Design review of a nanobody against a subtilisin inhibitor-like protein from Hyphomicrobiales

Target, the subtilisin inhibitor-like protein: MPIRVALATAAVIATVVSAQAAKRLEVGQSGVLHTTALACPTLEGLQAVLKTAKADFDAGLAKAAAEGCKSYGKGMDIFVVEVPNAYVACIRPKGEKSCVWTTQDRVHAID

Starting nanobody: EVQLVESGGGLVQPGGSLRLSCAASGFTISDFQVSWVRQAPGKGLEWIGRIKKGGTLGYNPSLESLVTISRDNSKNTLYLQMNSLRAEDTATYYCARQGDPDRLGRGGGMAYWGQGTTVTVSS

Structure prediction before any mutation:
């Protein structure tokens, strides 16, 4: 009697994990705001706004007002002054003397 | 792409009324809380009010008698009605939606903003 041998083909699952690390800004880069961005005079103020907004968006907007944060328009030319981590940067808008703190996702760096 | 576009600004006389629009694209406006904020020249932001996805309204108490927020879901548009306008109401007016976090958790508290519409209250 013929013995039927079932060959189990192991399917090689080639999982392409697209590990897209967020591209960090670097000090000294020029760039533009690719969207209207909230920016704050201090890092501590920005961080407080972000923490508050995660819990209560309207409270976050009110906190932004209390911290002296401003809205900066899409297309504004900026210079990257400080980058302490992958999430935030201090940017200097064209024509201003001081940098302001925002999240890096608001900025398109120019190569 | 999530976008918000404000319109309806312009020059208006003191005591006048104006309705601003915030047209949303890239998302359904009734699925998110959306807020109105303003920024007077040389000043910081001022929160005006918001509408929650369920339709519940909330206002800055100092402005509540002067403004009304409404939403037309069929036009994917938020409105700000302003009455009895004064020179101190001169500002750029923005609508803002809560931002989504990225895959690394960044930006979860940052709003999507429009470019704003400017209201000038002057004789």
């Amino acid at each position: 009697m013929p013995i039927r041998v079932a060959l189990a083909t192991a399917a090689v699952i080639a999982t392409v994990v697209s590990a897209q690390a967020a591209k960090r800004l670097e000090v000294g880069q020029s760039g533009v705001l690719h969207t209207t961005a909230l920016a704050c005079p201090t890092l501590e103020g920005l961080q407080a706004v972000l923490k508050t907004a995660k819990a209560d968006f309207d409270a976050g907007l009110a906190k932004a007002a209390a911290e002296g944060c401003k809205s900066y328009g899409k297309g504004m030319d900026i210079f990257v002054v400080e980058v302490p981590n992958a999430y935030v940067a201090c940017i200097r808008p064209k024509g201003e003397k001081s940098c302001v703190w925002t999240t890096q996702d608001r900025v398109h760096a120019i190569d | 792409e999530v976008q918000l576009v404000e319109s309806g600004g312009g020059l208006v006389q003191p005591g006048g009324s104006l309705r601003l629009s915030c047209a949303a694209s890239g998302f359904t406006i009734s699925d998110f809380q959306v807020s109105w904020v303003r920024q007077a020249p040389g000043k910081g932001l001022e929160w005006i009010g918001r509408i929650k996805k369920g339709g519940t309204l909330g206002y800055n108490p100092s402005l509540e008698s002067l403004v009304t927020i409404s939403r037309d879901n069929s036009k994917n548009t938020l409105y700000l009605q302003m009455n009895s306008l004064r020179a101190e109401d001169t500002a750029t007016y923005y609508c803002a939606r809560q931002g989504d976090p990225d895959r690394l958790g960044r930006g979860g508290g940052m709003a999507y903003w429009g470019q704003g519409t400017t209201v000038t209250v002057s004789s």

The site combined a hydrophobic surface, formed by target L38, L50, F57 and L61, with the acidic target residue D58. In the starting design, binder Q33, S35 and W47 hydrogen-bonded to that aspartate, and binder R50 formed a salt bridge with it. The binder's framework residues V37, L45, W47 and W113 covered the hydrophobic surface together with its CDR3 residues A96, Q98, M110 and A111. Numbering is sequential along each chain and follows no antibody scheme.

Every structure here was predicted and every binding outcome inferred from those predictions, with nothing measured. A script chose the substitutions, making each candidate from the best design so far, called the incumbent.

The first candidate carried S35T and R50Y, and its binding was expected to be weaker than the incumbent's. Binder S35 in CDR1 and R50 in CDR2 had both engaged target D58. With a branched threonine and an aromatic tyrosine in their places, the nanobody could not be placed reliably on the target. Crowding around the aspartate was one possible cause.

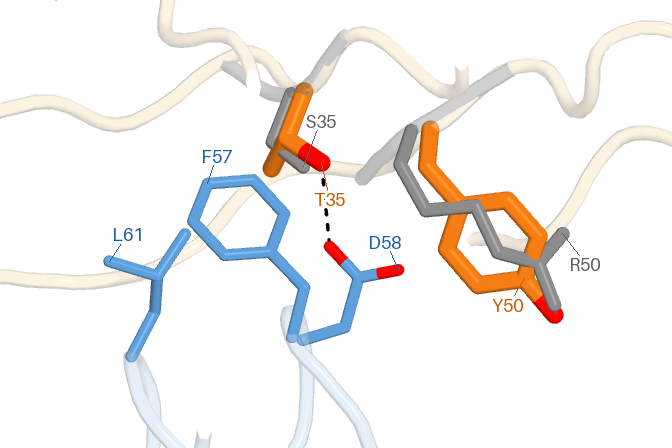
S35T and R50Y near target F57, D58 and L61, with old side chains in gray, new ones in orange and target residues in blue. Here and below, any dashes link polar atoms that lie close in one sampled model; the text goes by what most predictions agree on, which may be fewer bonds.

Once R103Y and R106L were in the sequence, predicted affinity was lower. In the binder's CDR3, R106 had rested against target Y87, while R103 had no lasting partner. The pair removed two positive charges from the loop, but the resulting pose was too uncertain to show whether charge or packing mattered.

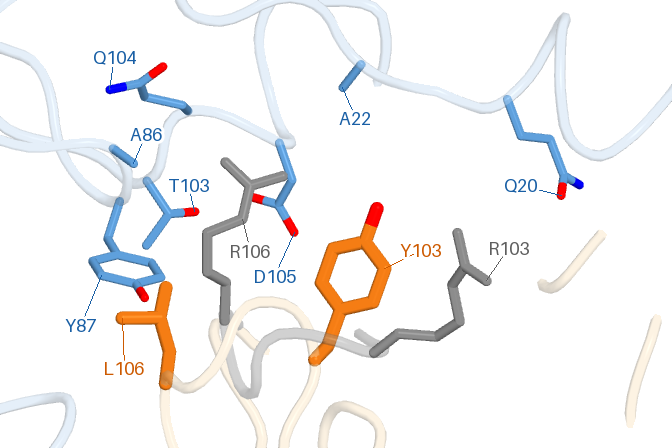
R103Y and R106L with target residues including Y87, Q104 and D105.

The modelled grip of the Q33E and R103D candidate loosened. Binder Q33 in CDR1 had hydrogen-bonded to target D58, and glutamate brought a like charge to that spot, while R103D reversed a charge in CDR3. Repulsion may have contributed in this background, though no dependable complex emerged to confirm it.

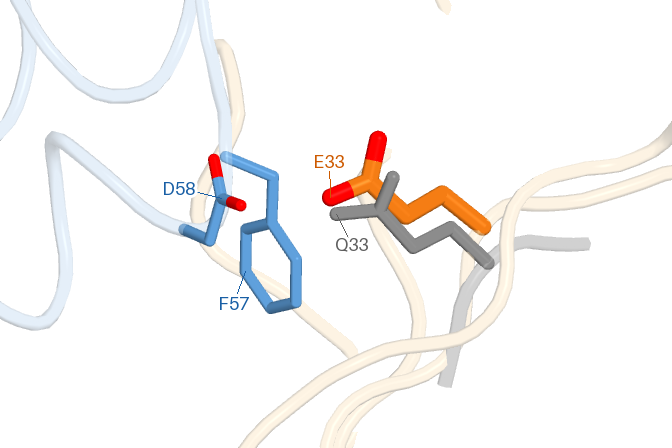
Q33E beside target F57 and D58.

When R50K and L104Y were applied, contact with the target was predicted to weaken. Lysine kept the positive charge that binder R50 had offered target D58, yet the binding mode became uncertain. Binder L104 in CDR3 had made no consistent contact, so the old interactions did not readily explain the loss.

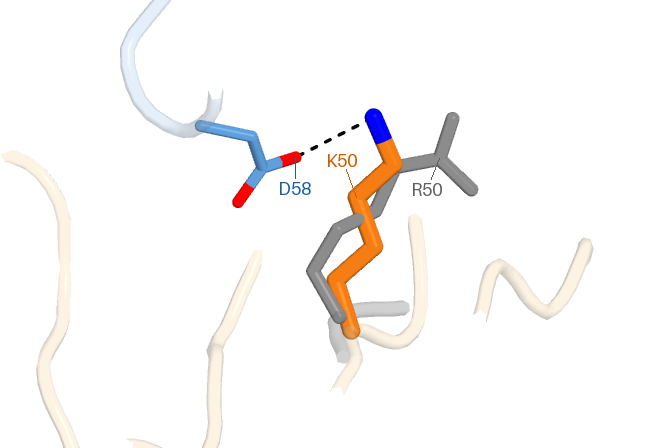
R50K beside target D58.

The R50K and R106S candidate was compared with the incumbent, and its computed binding was judged worse. The two binder arginines had contacted target D58 and Y87 respectively, and neither replacement could be located with confidence. Lysine at binder position 50 had now lost with two different partners, which cast suspicion on it without isolating it.

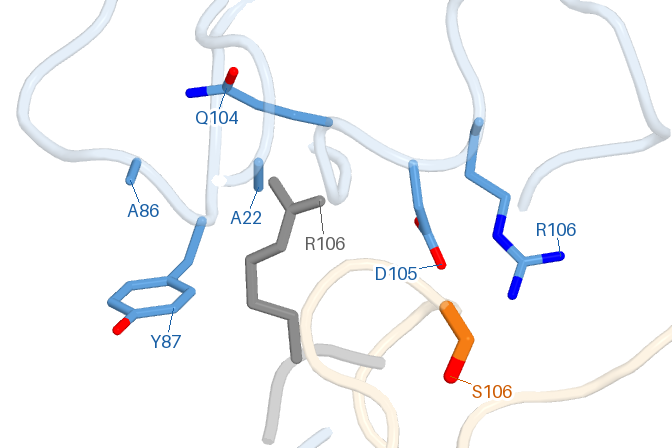
R106S, laid onto the earlier design's pose, near target A86, Y87 and D105.

For the R97Y and Q98W candidate, binding was expected to be weaker than the incumbent's. In CDR3, binder Q98 had lain against target F57 and hydrogen-bonded to the backbone of target A53, while binder R97 only grazed that phenylalanine. Two neighbouring aromatics may have been too bulky here, but there was no trustworthy pose to check.

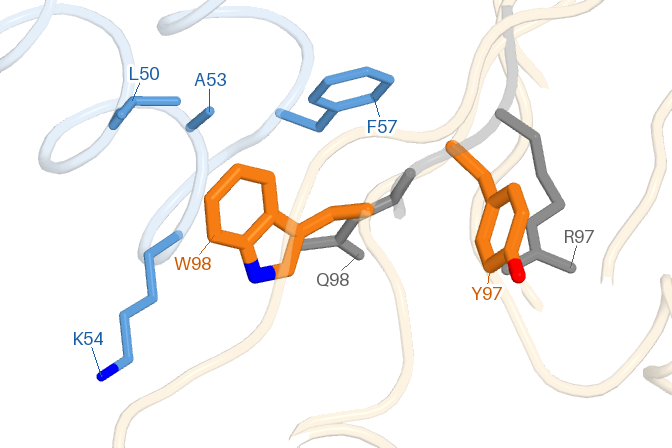
R97Y and Q98W near target L50, A53, K54 and F57.

With I29L and R106I in the sequence, predicted affinity fell. Binder I29 in CDR1 had no regular contact with the target, so any effect there was probably on loop shape. Isoleucine also replaced the binder arginine that had leaned on target Y87. The complex was poorly defined, leaving the cause open.

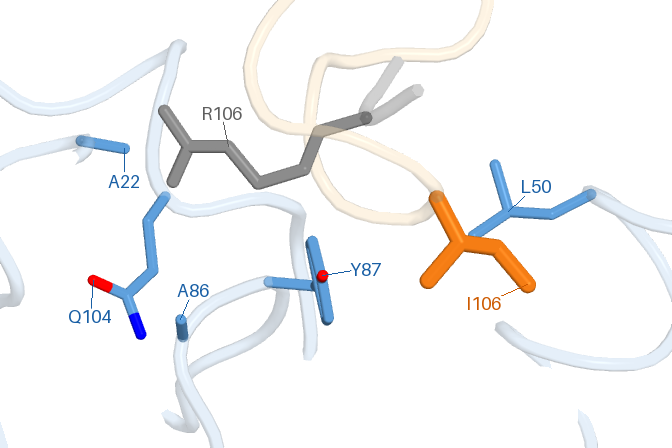
R106I, laid onto the earlier design's pose, near target A86, Y87 and Q104.

The grip of the Q33H and R50D candidate was predicted to loosen. Both original binder residues had been partners of target D58, and R50D put a negative charge where the positive half of the salt bridge had been. Repulsion was a reasonable inference, although the nanobody found no convincing placement.

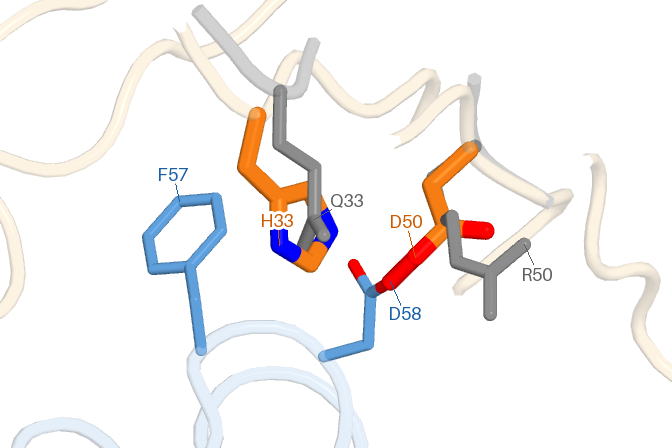
Q33H and R50D beside target F57 and D58.

When S35T and Q98V were applied, the modelled interaction weakened. Binder S35 had hydrogen-bonded to target D58, and binder Q98 had covered part of target F57. Threonine and valine both branch close to the backbone and may have fitted these positions poorly. Their own contacts remained unresolved.

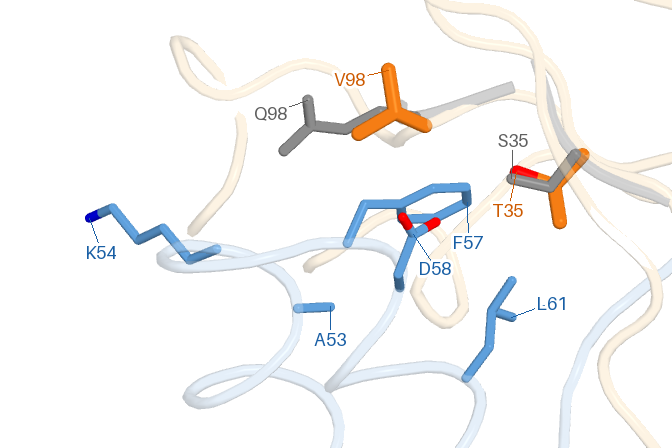
S35T and Q98V near target A53, F57, D58 and L61.

Set against the incumbent, the S35F and L104V candidate was judged far worse in predicted binding. Phenylalanine removed the binder hydroxyl that had bonded to target D58 and demanded much more room. That seemed a likelier cause than shortening binder L104, which had no stable partner, but the two were not separated and no reliable pose resulted.

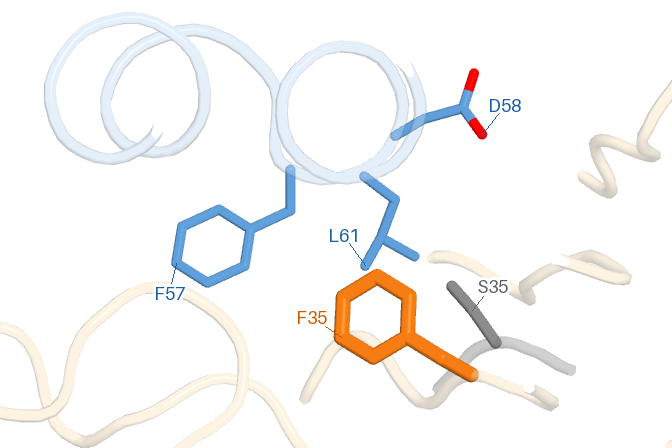
S35F near target F57, D58 and L61.

For the D31S and R50S candidate, binding was expected to be stronger than the incumbent's. Binder S50 hydrogen-bonded to target D58 in place of the arginine's salt bridge, and binder L45 gained packing against target K70. The salt bridge at this position was therefore dispensable, and a small hydroxyl may have fitted beside the aspartate more easily than tyrosine, lysine or another aspartate. Binder position 31 in CDR1 made no consistent contact before or after, though losing its charge could have helped. Both substitutions were carried forward in the new incumbent.

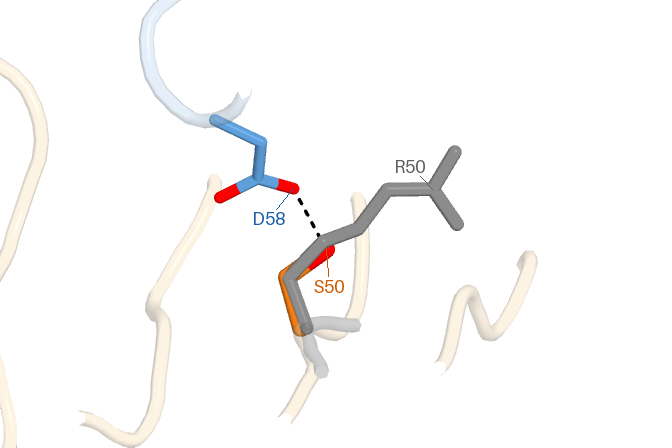
R50S beside target D58.

Once S35R and Q98T were in the sequence, predicted affinity was far lower. Binder S35 had still been bonded to target D58 and binder Q98 had still touched target F57, but the candidate had no credible bound arrangement. Arginine's complementary charge did not rescue it. Like the threonine and phenylalanine results, this suggested limited room at binder position 35.

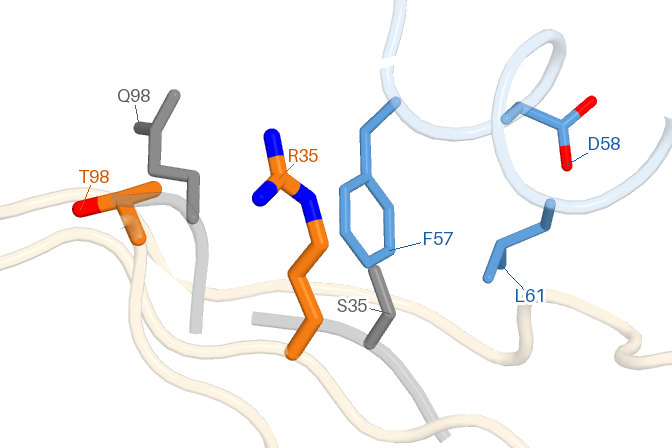
S35R and Q98T near target F57, D58 and L61.

The modelled grip of the Q33E and A111G candidate tightened. Binder E33 gave up the glutamine's hydrogen bond to target D58 and packed against target F57, despite lying near the like charges of target D56 and D58. Binder K52 in CDR2 gained a salt bridge to target D58, which may have offset that repulsion. In CDR3, binder G111 kept the backbone hydrogen bond to target R106, an interaction that needs no side chain. Q33E had lost earlier alongside R103D, with binder R50 still present, so either its surroundings or its companion probably made the difference. This candidate became the incumbent.

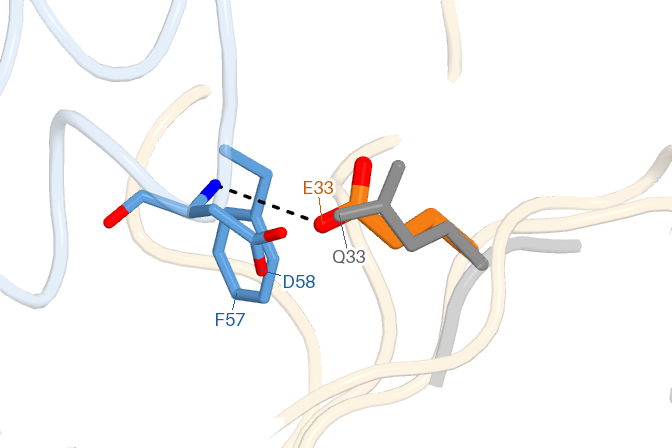
Q33E beside target F57 and D58.

When L104R and R106S were applied, predicted binding stayed about the same. Binder L104 had by now settled against target K54. The new binder R104 reached target Y87, previously the partner of binder R106, while binder S106 lay against target D105. One arginine appeared to stand in for the other, and the incumbent was retained.

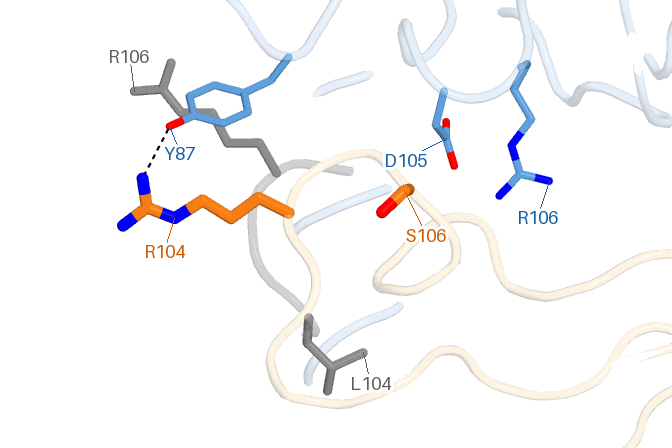
L104R and R106S near target Y87, D105 and R106, with the old binder laid onto the new pose.

The E33D and R97P candidate was weighed against the incumbent, and its computed binding was judged far worse. Neither new residue kept a steady hold on the target, and the nanobody shifted. Binder K52 lost its salt bridge to target D58, binder R106 left target Y87, and binder W113 left target L38. New packing of binder S35 on target F57 and binder Y112 on target T35 did not compensate. Aspartate may have been too short to reach the phenylalanine, or proline may have distorted the base of CDR3.

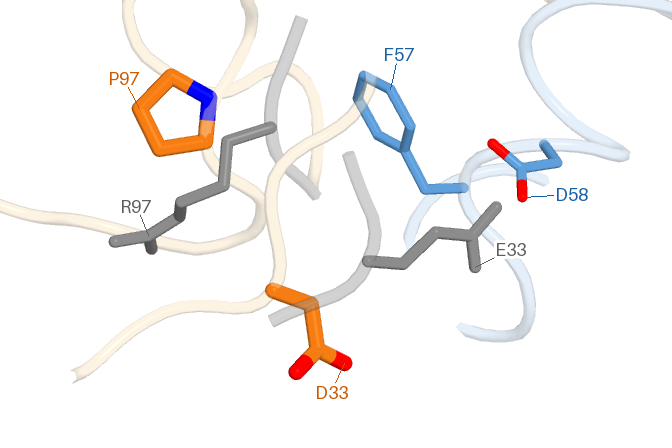
E33D and R97P near target F57 and D58.

For the M110I and G111W candidate, binding was expected to be far weaker than the incumbent's. Binder W111 spread across target L38, V49, A53, F57, G60 and L61. However, binder M110 had touched target L38, L50, T103 and R106, and isoleucine kept only target L50. Binder A96 also lost target F57, and binder W47 lost its hydrogen bond to target D58. The tryptophan may have won its broad contact by displacing neighbours that fitted better.

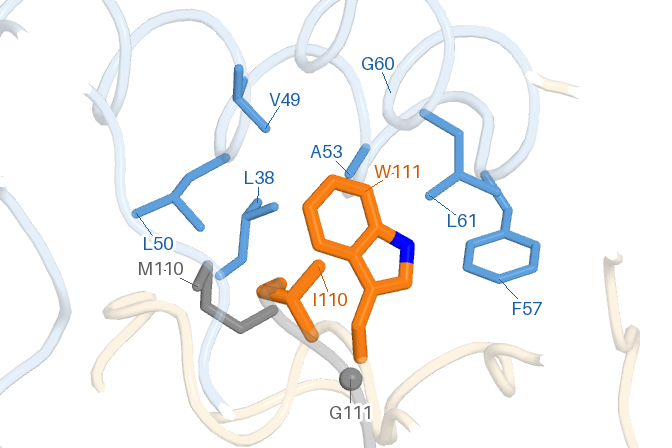
M110I and G111W among target L38, V49, L50, A53, F57 and L61.

With K52D and R97K in the sequence, predicted affinity dropped steeply. Binder K52 had formed salt bridges with target D56 and D58, whereas binder R97 merely brushed target F57. No pose could be trusted afterwards. The charge reversal was the more plausible cause, since it replaced the counter-charge of an acidic cluster with another acid, although every candidate that altered binder R97 also lost.

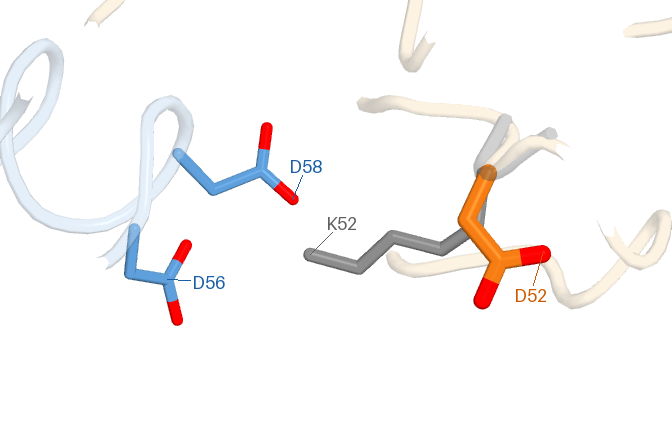
K52D, laid onto the earlier design's pose, beside target D56 and D58.

The grip of the Q98E and M110L candidate was predicted to tighten. Binder L110 kept the packing against target L38, L50 and T103 and exchanged target R106 for target L46, which suggested that leucine suited this hydrophobic patch. Binder E98 stayed against target F57, perhaps because glutamate preserves glutamine's shape as tryptophan, valine and threonine did not. Binder E33 gained packing on target D58, while binder S35 and W47 lost their hydrogen bonds to it. Neither substitution could be credited alone, and both were kept.

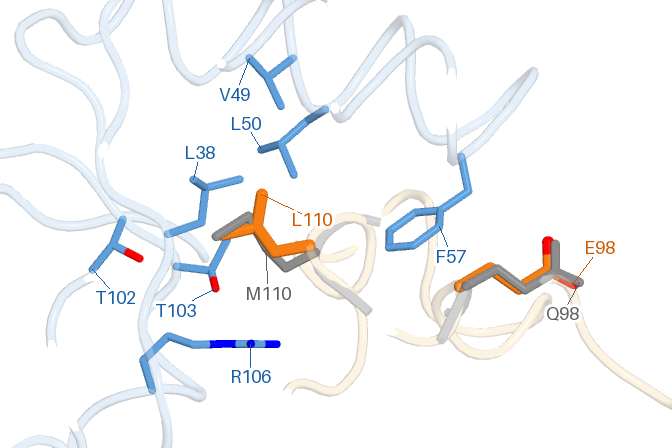
Q98E and M110L near target L38, L50, F57, T103 and R106.

That candidate was the best overall, carrying D31S, Q33E, R50S, Q98E, M110L and A111G. Its predicted binding was far better than the starting design's, and its interface was modelled with confidence.

Final nanobody: EVQLVESGGGLVQPGGSLRLSCAASGFTISSFEVSWVRQAPGKGLEWIGSIKKGGTLGYNPSLESLVTISRDNSKNTLYLQMNSLRAEDTATYYCAREGDPDRLGRGGGLGYWGQGTTVTVSS

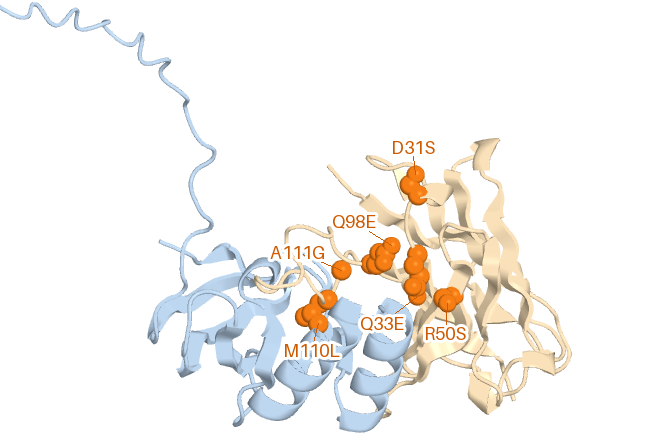
The final complex, with the target in pale blue, the binder in pale orange and side chains that differ from the start as orange spheres.

The predictions favored a binder that covered the target's hydrophobic surface without overfilling it. Binder V37, W47 and W113 lay on target L61, binder A96 and E98 on target F57, and binder L110 among target L38, L46, L50 and T103. Hydrogen bonds secured this arrangement, from binder Q39 and Y94 to target S71 and from the backbones of binder G111 and G114 to target R106 and T36 respectively. The preferred binder had a glutamine-shaped side chain at 98, leucine at 110, a very small residue at 111 and a CDR3 arginine within reach of target Y87.

Around target D56 and D58, the predictions favored small serines at binder positions 35 and 50 and a positive charge at 52, with glutamate accommodated at 33 in that setting. They argued against enlarging binder 35, placing acids at 50 or 52, putting bulky aromatics at 98 or 111, and replacing binder R97. Because substitutions always came in pairs, each of these preferences remained an inference about a residue in its context.